Fitting a nanobody to a winged helix domain

The surface this nanobody covers is largely helical, with leucines and aromatic side chains set among polar residues and adjoining loops. It belongs to the target, a winged helix DNA-binding domain from Actinomycetes. All structures and outcomes here come from prediction, not measurement.

Target sequence: MNPPAGELDPVIHAQARLRVVSTLAALNTGDQIAFTRLQNLLDMTPGNLITHLRKLEASEYITSAKRGSATYLALTTQGRSAFEQYVRTLRTLLQPAVDPDDEPTERRRS

Starting nanobody: ELQLVESGGGLVQAGGSLTVSCAASGFNLSKYILGWSRQAPGKERELVAAILFGGSTIYADTVKGRFTISRDNAKNTLYLQMNSLKPEDTAMYYCAALDGSSSDPRSGWELYWGQGTQVTVSG

Predicted starting complex, target first:
């Protein structure tokens, strides 16, 4: 049994994709970021970034738009909602898992 | 093996500042989502702060503007800087590391905890 797989969205819960989504979520509503700027901020190869953007697009979490030769990216409403839910789930998971007075004295797999 | 050890707790006057630390051994902190949680007597447990992959941060509303989470990858250490401390910040503070390296939705994740460090704010 994995963590309740439906609670941590597997499209978002990946090192590269969480970095992409959190960067896009930090933009002001309505703002976009150019692919090359996002690539530089994340220090990713173009191929690696494209792979992750495609997975995010397939889930409808981001949109892309071409302007001339440049591609611009933003979260969709659905993507922003999914990220907000992801953060709520993280808050729950990153609490101590035991009774209020118990001390976590060992590593646990959850 | 992965170990997380908190330190730096203690007694501090209201309005004062304190930094707690969490030293990690056996793994590279930069590959984890990291957090500080706290539990006060008679209160629900709460996440205080987290730092995501790539450095984005999350704070509980009750500590925004007063607390700062950070990490030093060279020292493999997570920090929580606490300013403008209030008696209601009195709690046991725990660090946590959440592994998110798998891209397979069925693989799950691992969550590691330290033993905690006590922060007591008087006044």
């Amino acid at each position: 049994m994995n963590p309740p797989a439906g609670e941590l969205d597997p499209v978002i819960h990946a090192q590269a994709r969480l970095r992409v989504v959190s960067t896009l979520a930090a933009l002001n509503t309505g703002d976009q970021i150019a692919f090359t700027r996002l690539q530089n901020l994340l220090d990713m190869t173009p191929g690696n970034l494209i792979t992750h953007l495609r997975k995010l697009e397939a889930s409808e979490y981001i949109t892309s738009a071409k302007r001339g030769s440049a591609t611009y990216l933003a979260l969709t409403t659905q993507g922003r909602s999914a990220f907000e839910q992801y953060v709520r789930t993280l808050r729950t998971l990153l609490q101590p898992a035991v009774d209020p007075d118990d001390e976590p004295t060992e590593r646990r797999r959850s | 093996e992965l170990q997380l050890v908190e330190s730096g707790g203690g007694l501090v006057q209201a309005g004062g500042s304190l930094t707690v630390s969490c030293a990690a051994s056996g793994f590279n902190l930069s590959k984890y989502i990291l957090g500080w949680s706290r539990q006060a007597p008679g209160k629900e447990r709460e996440l205080v702060a987290a730092i995501l992959f790539g450095g984005s941060t999350i704070y509980a509303d009750t500590v925004k503007g007063r607390f700062t989470i950070s990490r030093d990858n060279a020292k493999n250490t997570l920090y929580l800087q606490m300013n403008s401390l209030k008696p209601e910040d009195t709690a046991m503070y725990y660090c946590a590391a959440l592994d998110g390296s798998s891209s397979d939705p069925r693989s799950g994740w691992e969550l590691y905890w330290g033993q905690g460090t006590q922060v007591t704010v008087s006044g």

Numbering runs sequentially along each chain, without an antibody scheme. Substitutions are always in the binder, whose variable loops are CDR1, CDR2 and CDR3. Each round starts from, and is compared with, the best design so far, called the reference.

Problem 1. In CDR1, the backbone of Lys31 hydrogen-bonds to target Gln15, while Trp109 in CDR3 rests against target Pro3, Leu8 and Leu93. What do p.Lys31Asp and p.Trp109Tyr do?

Solution. Predicted binding is improved, and both enter the reference. Asp31 only grazes target Gln15. Tyr109 meets target Glu7, Leu8, His13 and Leu93 and hydrogen-bonds to the Leu8 backbone, which may outweigh the lost bond.

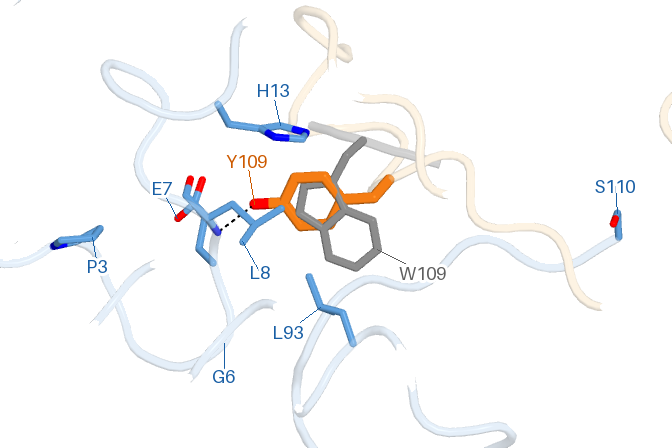
The p.Trp109Tyr substitution near target Leu8, His13 and Leu93, with the old side chain gray, the new one orange and target residues blue. Only one of the repeated predictions is pictured each time, with dashes for its possible hydrogen bonds; the discussion ignores those that don't recur across predictions.

Problem 2. In CDR2, Leu52 contacts target Leu18, and Phe53 covers target Gln15, Leu18 and Arg19. In CDR3, Gly100 skims target His13 through Gln15, and Leu111 skims target Leu93 and Leu94. What follows from p.Leu52Phe, p.Phe53Ala, p.Gly100Gln and p.Leu111Thr?

Solution. The set is expected to hurt. Phe52 adds target Tyr86 and Leu90, but Ala53, Gln100 and Thr111 make only faint contacts. Removing the ring at position 53 plausibly leaves a gap.

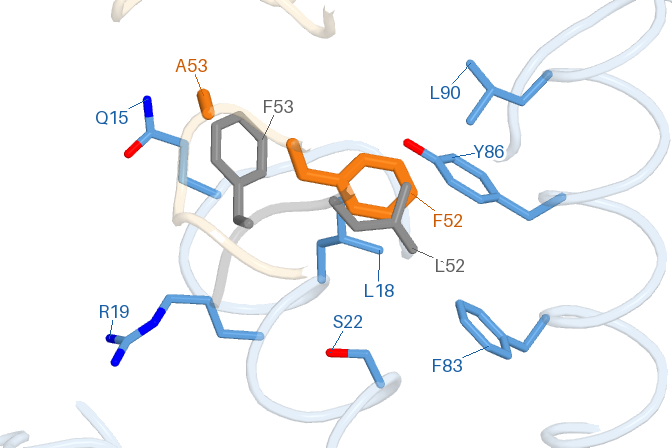
The p.Leu52Phe and p.Phe53Ala substitutions beside target Leu18, Arg19, Tyr86 and Leu90.

Problem 3. Phe53 again covers its patch. In CDR3, Ser101 brushes target Gln15 and Glu110 has no lasting partner. How do p.Phe53Pro, p.Ser101Pro and p.Glu110Asp fare?

Solution. Predicted binding is reduced. Pro101 reaches target His13, but Pro53 keeps only target Leu18. The binder shifts and its Ser56 loses a hydrogen bond to target Ser22, suggesting a loosened CDR2.

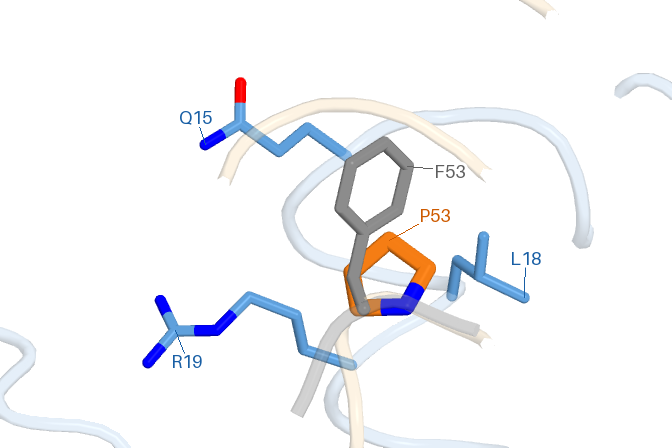
The p.Phe53Pro substitution with target Gln15, Leu18 and Arg19.

Problem 4. Asp31 grazes target Gln15, Glu110 is free, and Leu111 skims target Leu93 and Leu94. What about p.Asp31Leu, p.Glu110Trp and p.Leu111Trp?

Solution. Predicted binding is greatly reduced. No reliable complex emerges, so contacts cannot explain why, though neighbouring tryptophans may be hard for CDR3 to accommodate.

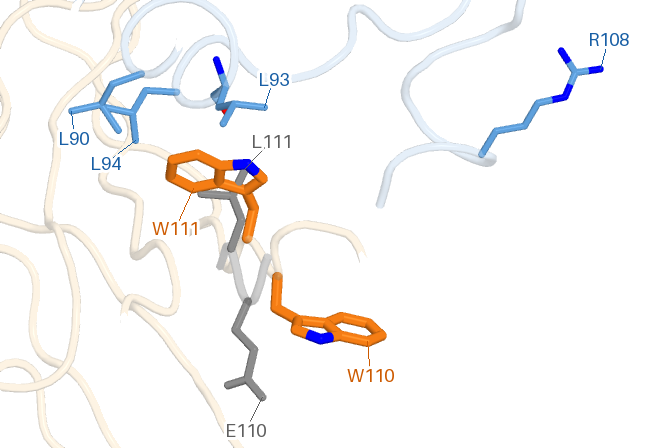
The p.Leu111Trp and p.Glu110Trp substitutions near target Leu93, Leu94 and Arg108.

Problem 5. Tyr59 in CDR2 hydrogen-bonds through its backbone to target Arg91, and Tyr112 in CDR3 has no regular partner. Do p.Tyr59Asp and p.Tyr112Ser matter?

Solution. Predicted binding is essentially unchanged, and the reference stays. Asp59 keeps the bond, presumably because a backbone interaction needs no particular side chain, and Ser112 remains unengaged.

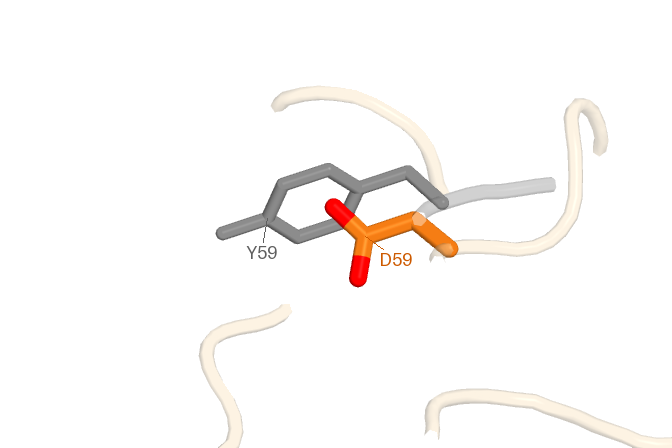
The p.Tyr59Asp substitution, with no target residue close enough to draw.

Problem 6. Gly100 skims target His13, Ala14 and Gln15, and nearby Ser102 brushes that histidine. What do p.Gly100Tyr and p.Ser102His bring?

Solution. Together they are expected to hurt. Tyr100 presses against that stretch and hydrogen-bonds to the target Ala14 backbone, but His102 finds no partner and Tyr109 loses target His13. New contacts may be displacing useful ones.

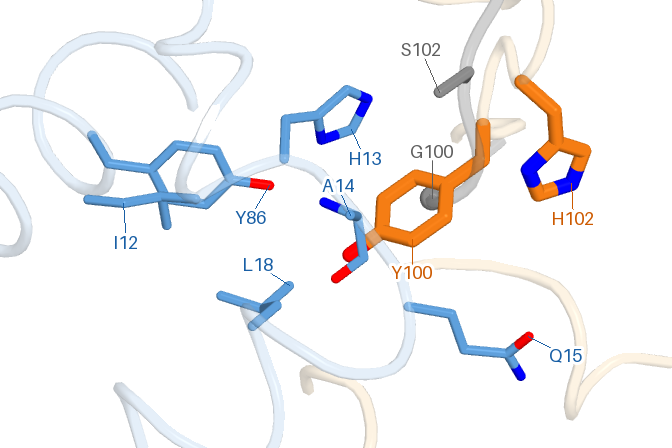
The p.Gly100Tyr and p.Ser102His substitutions near target His13, Ala14 and Gln15, with the old binder overlaid on the new pose.

Problem 7. Ile33 in CDR1 contacts target Leu18 and Leu90. Phe53 covers its patch, Tyr59 bonds to target Arg91, and Tyr109 to target Leu8. What results from p.Ile33Leu, p.Phe53Met, p.Tyr59Asp and p.Tyr109Asn?

Solution. Predicted binding is sharply reduced. The binder moves, Leu33 trades target Leu90 for His13, and Met53 loses target Arg19. Asp59 keeps its bond, but Asn109 merely grazes target Gly6 and Glu7. Lost aromatic packing at position 109 is one likely cost.

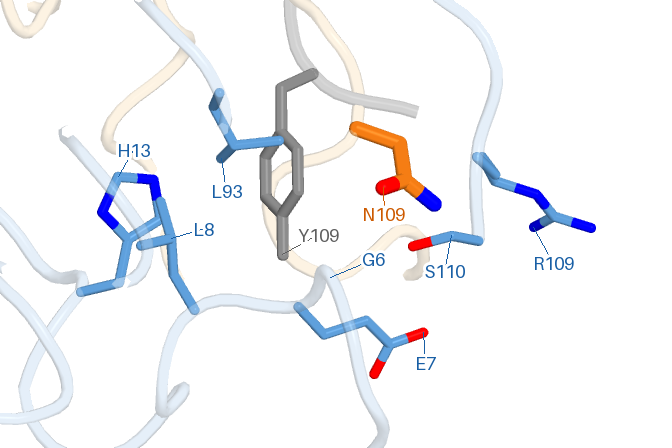
The p.Tyr109Asn substitution with target Gly6, Glu7, Leu8 and Leu93.

Problem 8. Leu98 in CDR3 lightly meets target Leu8, His13 and Leu90, while Tyr109 lies against target Glu7, Leu8, His13 and Leu93. How do p.Leu98Tyr and p.Tyr109Phe compare?

Solution. The pair is expected to hurt badly, and the binder cannot be placed with confidence. Crowding at position 98 or the missing hydroxyl at 109 could be responsible.

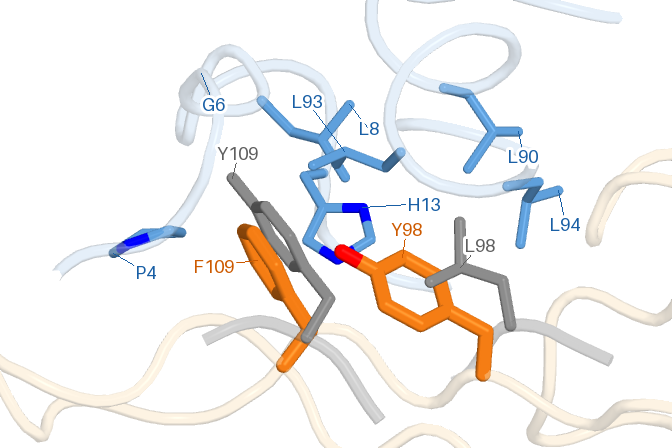
The p.Tyr109Phe and p.Leu98Tyr substitutions near target Leu8, His13, Leu90 and Leu93.

Problem 9. Phe53 and Leu98 sit as before, and Ser107 in CDR3 makes no lasting contact. What happens with p.Phe53Thr, p.Leu98Met and p.Ser107Trp?

Solution. Predicted binding is reduced. Met98 settles against target His13, Leu90 and Leu93, and Trp107 stays free. Thr53 only skims its patch and Tyr109 loses target His13, losses that probably outweigh the gain.

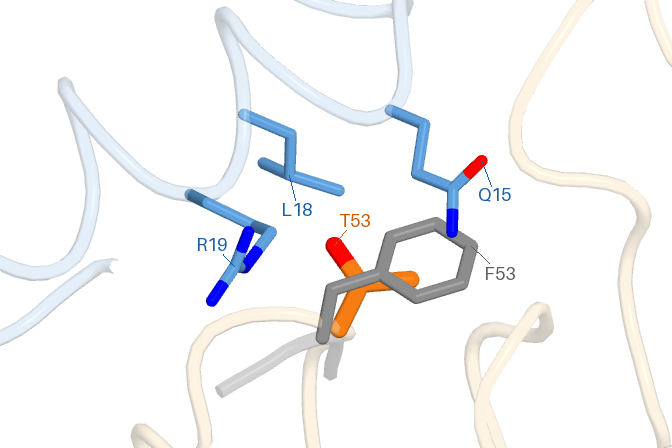
The p.Phe53Thr substitution beside target Gln15, Leu18 and Arg19.

Problem 10. Phe53 covers target Gln15, Leu18 and Arg19, Gly100 skims target His13 through Gln15, and CDR3 residues Gly108 and Glu110 are unengaged. What do p.Phe53Pro, p.Gly100Val, p.Gly108Ser and p.Glu110Asp do?

Solution. They are expected to help, and all join the reference. Pro53 contacts target Leu18 and Arg19, Val100 fits against target His13, Ala14 and Leu18, and the other two remain free. Pro53 and Asp110 also appeared in round 3, so context matters: compact, nonpolar valine may supply packing that proline alone lacks.

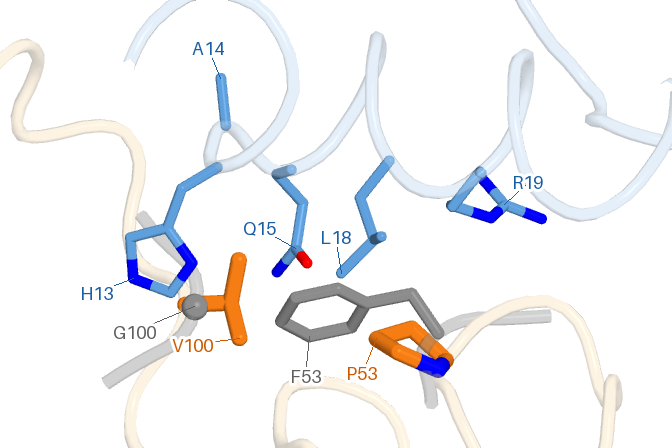
The p.Phe53Pro and p.Gly100Val substitutions with target His13, Ala14, Leu18 and Arg19.

Problem 11. In CDR2, Ser56 brushes target Ser22 and Thr23, and Ile58 contacts target Val87. Val100 occupies its new site and Ser107 is free. What about p.Ser56Thr, p.Ile58Thr, p.Val100His and p.Ser107Ile?

Solution. Predicted binding is greatly reduced. Thr56 reaches target Phe83 and Thr58 hydrogen-bonds to target Arg91, but His100 gives up target Ala14 and Leu18 for Gln15. The binder shifts, with Pro53 losing target Arg19 and Tyr109 losing packing against target Leu8 and His13. That widespread disturbance is the likely cost.

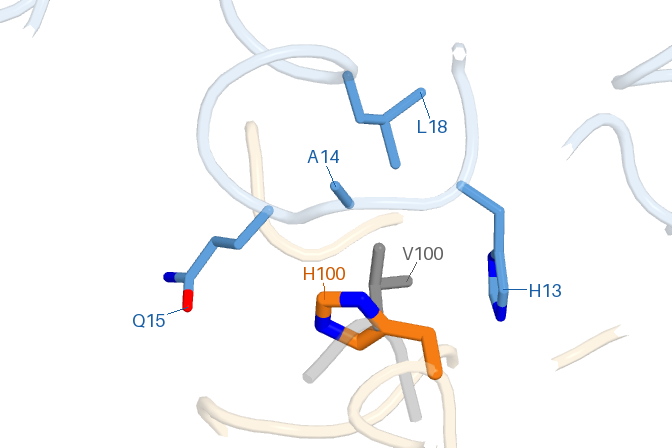
The p.Val100His substitution near target His13, Ala14, Gln15 and Leu18.

Problem 12. Gly54 in CDR2 grazes target Arg19, and Ser107 still has no partner. How do p.Gly54Ser and p.Ser107Gly fare?

Solution. Predicted binding is improved, and both are carried forward. Ser54 hydrogen-bonds to target Ser22 and the Asp31 backbone to target Gln15, though framework Arg45 leaves target Pro96. The added bonds are a plausible cause, but Gly107, while free, could influence loop shape.

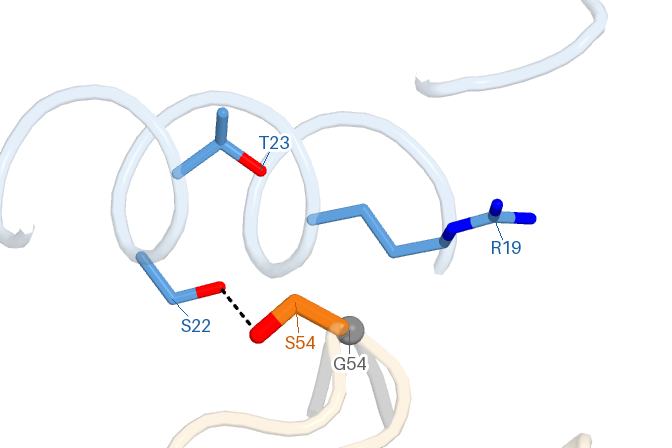
The p.Gly54Ser substitution beside target Arg19, Ser22 and Thr23.

Problem 13. Asp31 and Ser54 make those bonds, the Asp99 backbone in CDR3 bonds to target His13, and Val100 contacts target His13, Ala14 and Leu18. What follows from p.Asp31Asn, p.Ser54Leu, p.Asp99Thr and p.Val100Tyr?

Solution. This set is expected to hurt considerably. Thr99 keeps its bond and Tyr100 adds target Gln15, but Asn31 loses its bond, and Leu54 leans on target Arg19 instead of bonding to Ser22. The binder moves and Tyr109 loses its bond to target Leu8. Extra bulk apparently cannot replace these polar links.

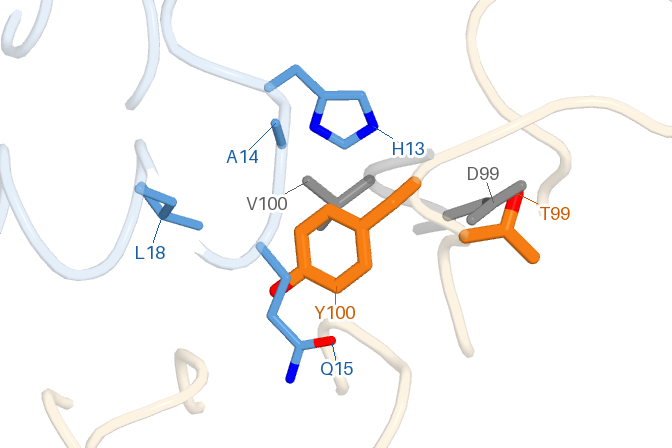
The p.Val100Tyr and p.Asp99Thr substitutions with target His13, Ala14, Gln15 and Leu18.

Problem 14. Asp31 and Val100 sit as before, Leu52 now contacts target Phe83, and framework Ala96 brushes target Leu94. What do p.Asp31Tyr, p.Leu52Trp, p.Ala96Met and p.Val100Ser bring?

Solution. Predicted binding is sharply reduced, with no dependable pose to inspect. The larger side chains may crowd the interface, while serine may forfeit valine's packing.

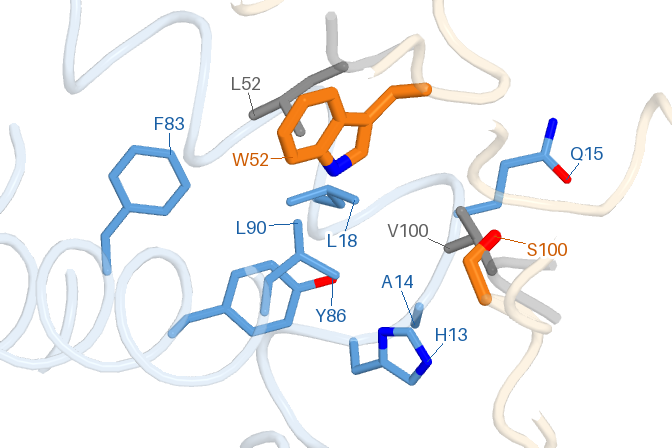
The p.Val100Ser and p.Leu52Trp substitutions near target His13, Leu18 and Phe83.

Problem 15. Ser56 lightly meets target Ser22, and Arg106 in CDR3 is unengaged. Do p.Ser56Val and p.Arg106Ser matter?

Solution. They leave predicted binding about unchanged, and neither is kept. Val56 rests against target Ser22 and Arg45 regains target Pro96, contacts that seem to add little.

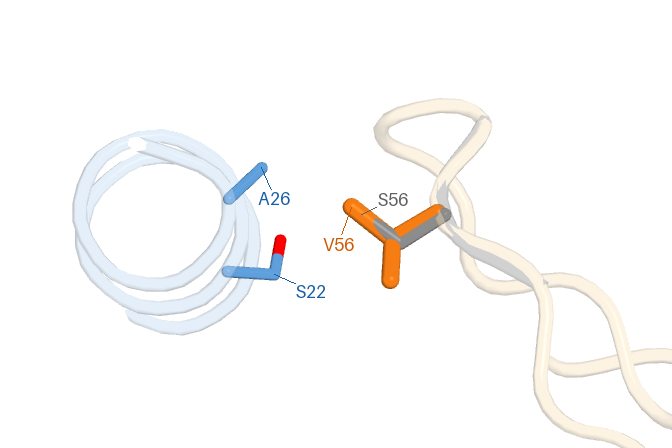
The p.Ser56Val substitution with target Ser22 and Ala26.

Problem 16. In CDR3, Ser103 has no regular partner and Pro105 grazes target Glu7. What results from p.Ser103Asp and p.Pro105Asp?

Solution. The reference stands, as predicted binding is roughly unchanged. Asp103 forms a salt bridge with target Lys55, Asp105 skims target Pro10, and the Val100 and Ser101 backbones bond to target Gln15. However, Tyr109 loses target His13 and its bond to target Leu8, so gains and losses may cancel.

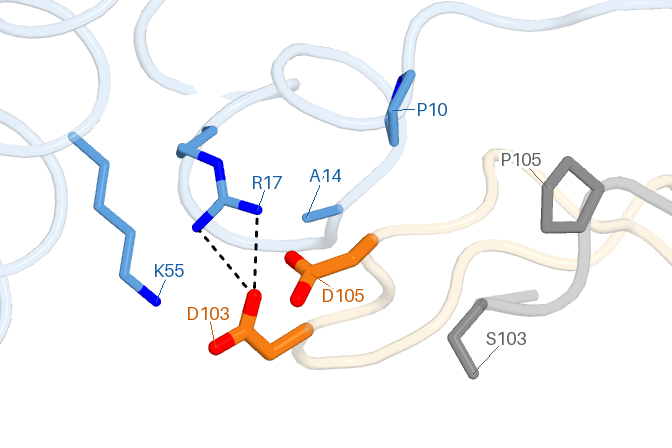
The p.Ser103Asp and p.Pro105Asp substitutions near target Pro10 and Lys55, with the old binder overlaid on the new pose.

Problem 17. Leu98 brushes target Leu8 and Leu90, while Ser101 and Ser102 now lack lasting contacts. What happens with p.Leu98Ile, p.Ser101Pro and p.Ser102Glu?

Solution. Predicted binding is improved, giving a new reference. In a shifted pose, Ile98 meets target Leu93 and Leu94, Pro101 meets target His13, and Glu102 meets target Gln15. The Val100 and Pro101 backbones bond to that glutamine, although Tyr109 loses its bond to target Leu8. Isoleucine's branching may suit the leucine patch, and proline may steady the loop.

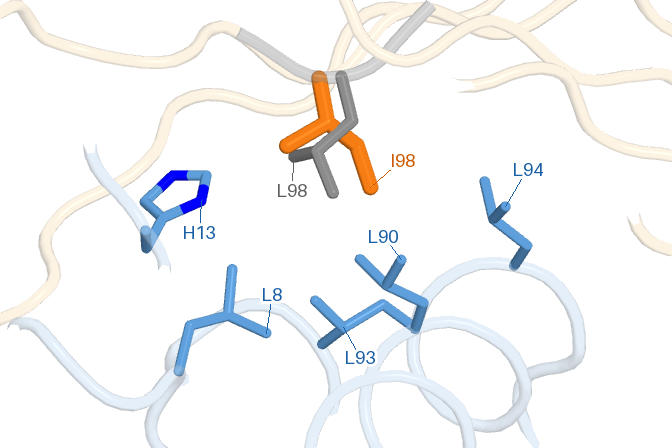
The p.Leu98Ile substitution beside target Leu8, Leu90, Leu93 and Leu94.

This reference is the best design overall, with predicted binding greatly improved over the start.

Final nanobody: ELQLVESGGGLVQAGGSLTVSCAASGFNLSDYILGWSRQAPGKERELVAAILPSGSTIYADTVKGRFTISRDNAKNTLYLQMNSLKPEDTAMYYCAAIDVPESDPRGSYDLYWGQGTQVTVSG

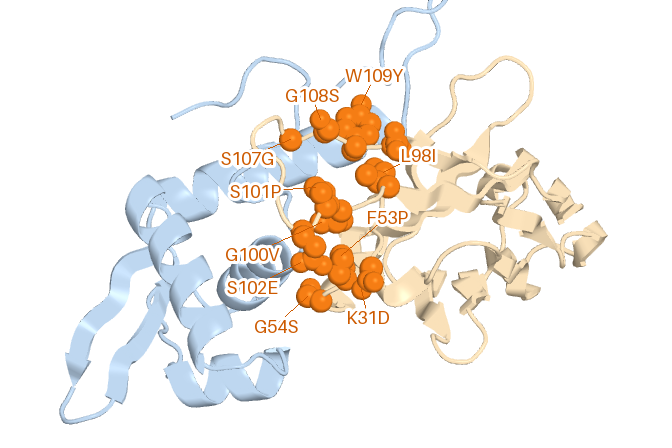
The whole final complex, with the target pale blue, the binder pale orange and side chains that differ from the start as orange spheres.

The predictions favor a binder that covers the target's nonpolar helical surface with moderately sized hydrophobic side chains: Ile33 on target Leu18 and Leu90, Leu52 on target Phe83, Ile58 on target Val87, and Ile98 on target Leu93 and Leu94. Aromatic Tyr109 spans target Leu8 and Leu93. The framework takes part too, with Leu47 and Trp113 against target Leu94 and Ser37 bonded to its backbone.

Around target His13 through Ser22, they favor compact residues and hydrogen bonds: valine at binder position 100, proline at 53 and 101 when that valine is present, a small hydroxyl at 54, and backbone bonds from 31 and 99 through 101. Because substitutions came in groups, these individual preferences are inferences.

The predictions argue against large residues at binder position 100, shrinking 53 without nearby support, replacing Tyr109, and adding several bulky side chains at once. A new contact appears worthwhile only when it does not cost more elsewhere in the interface.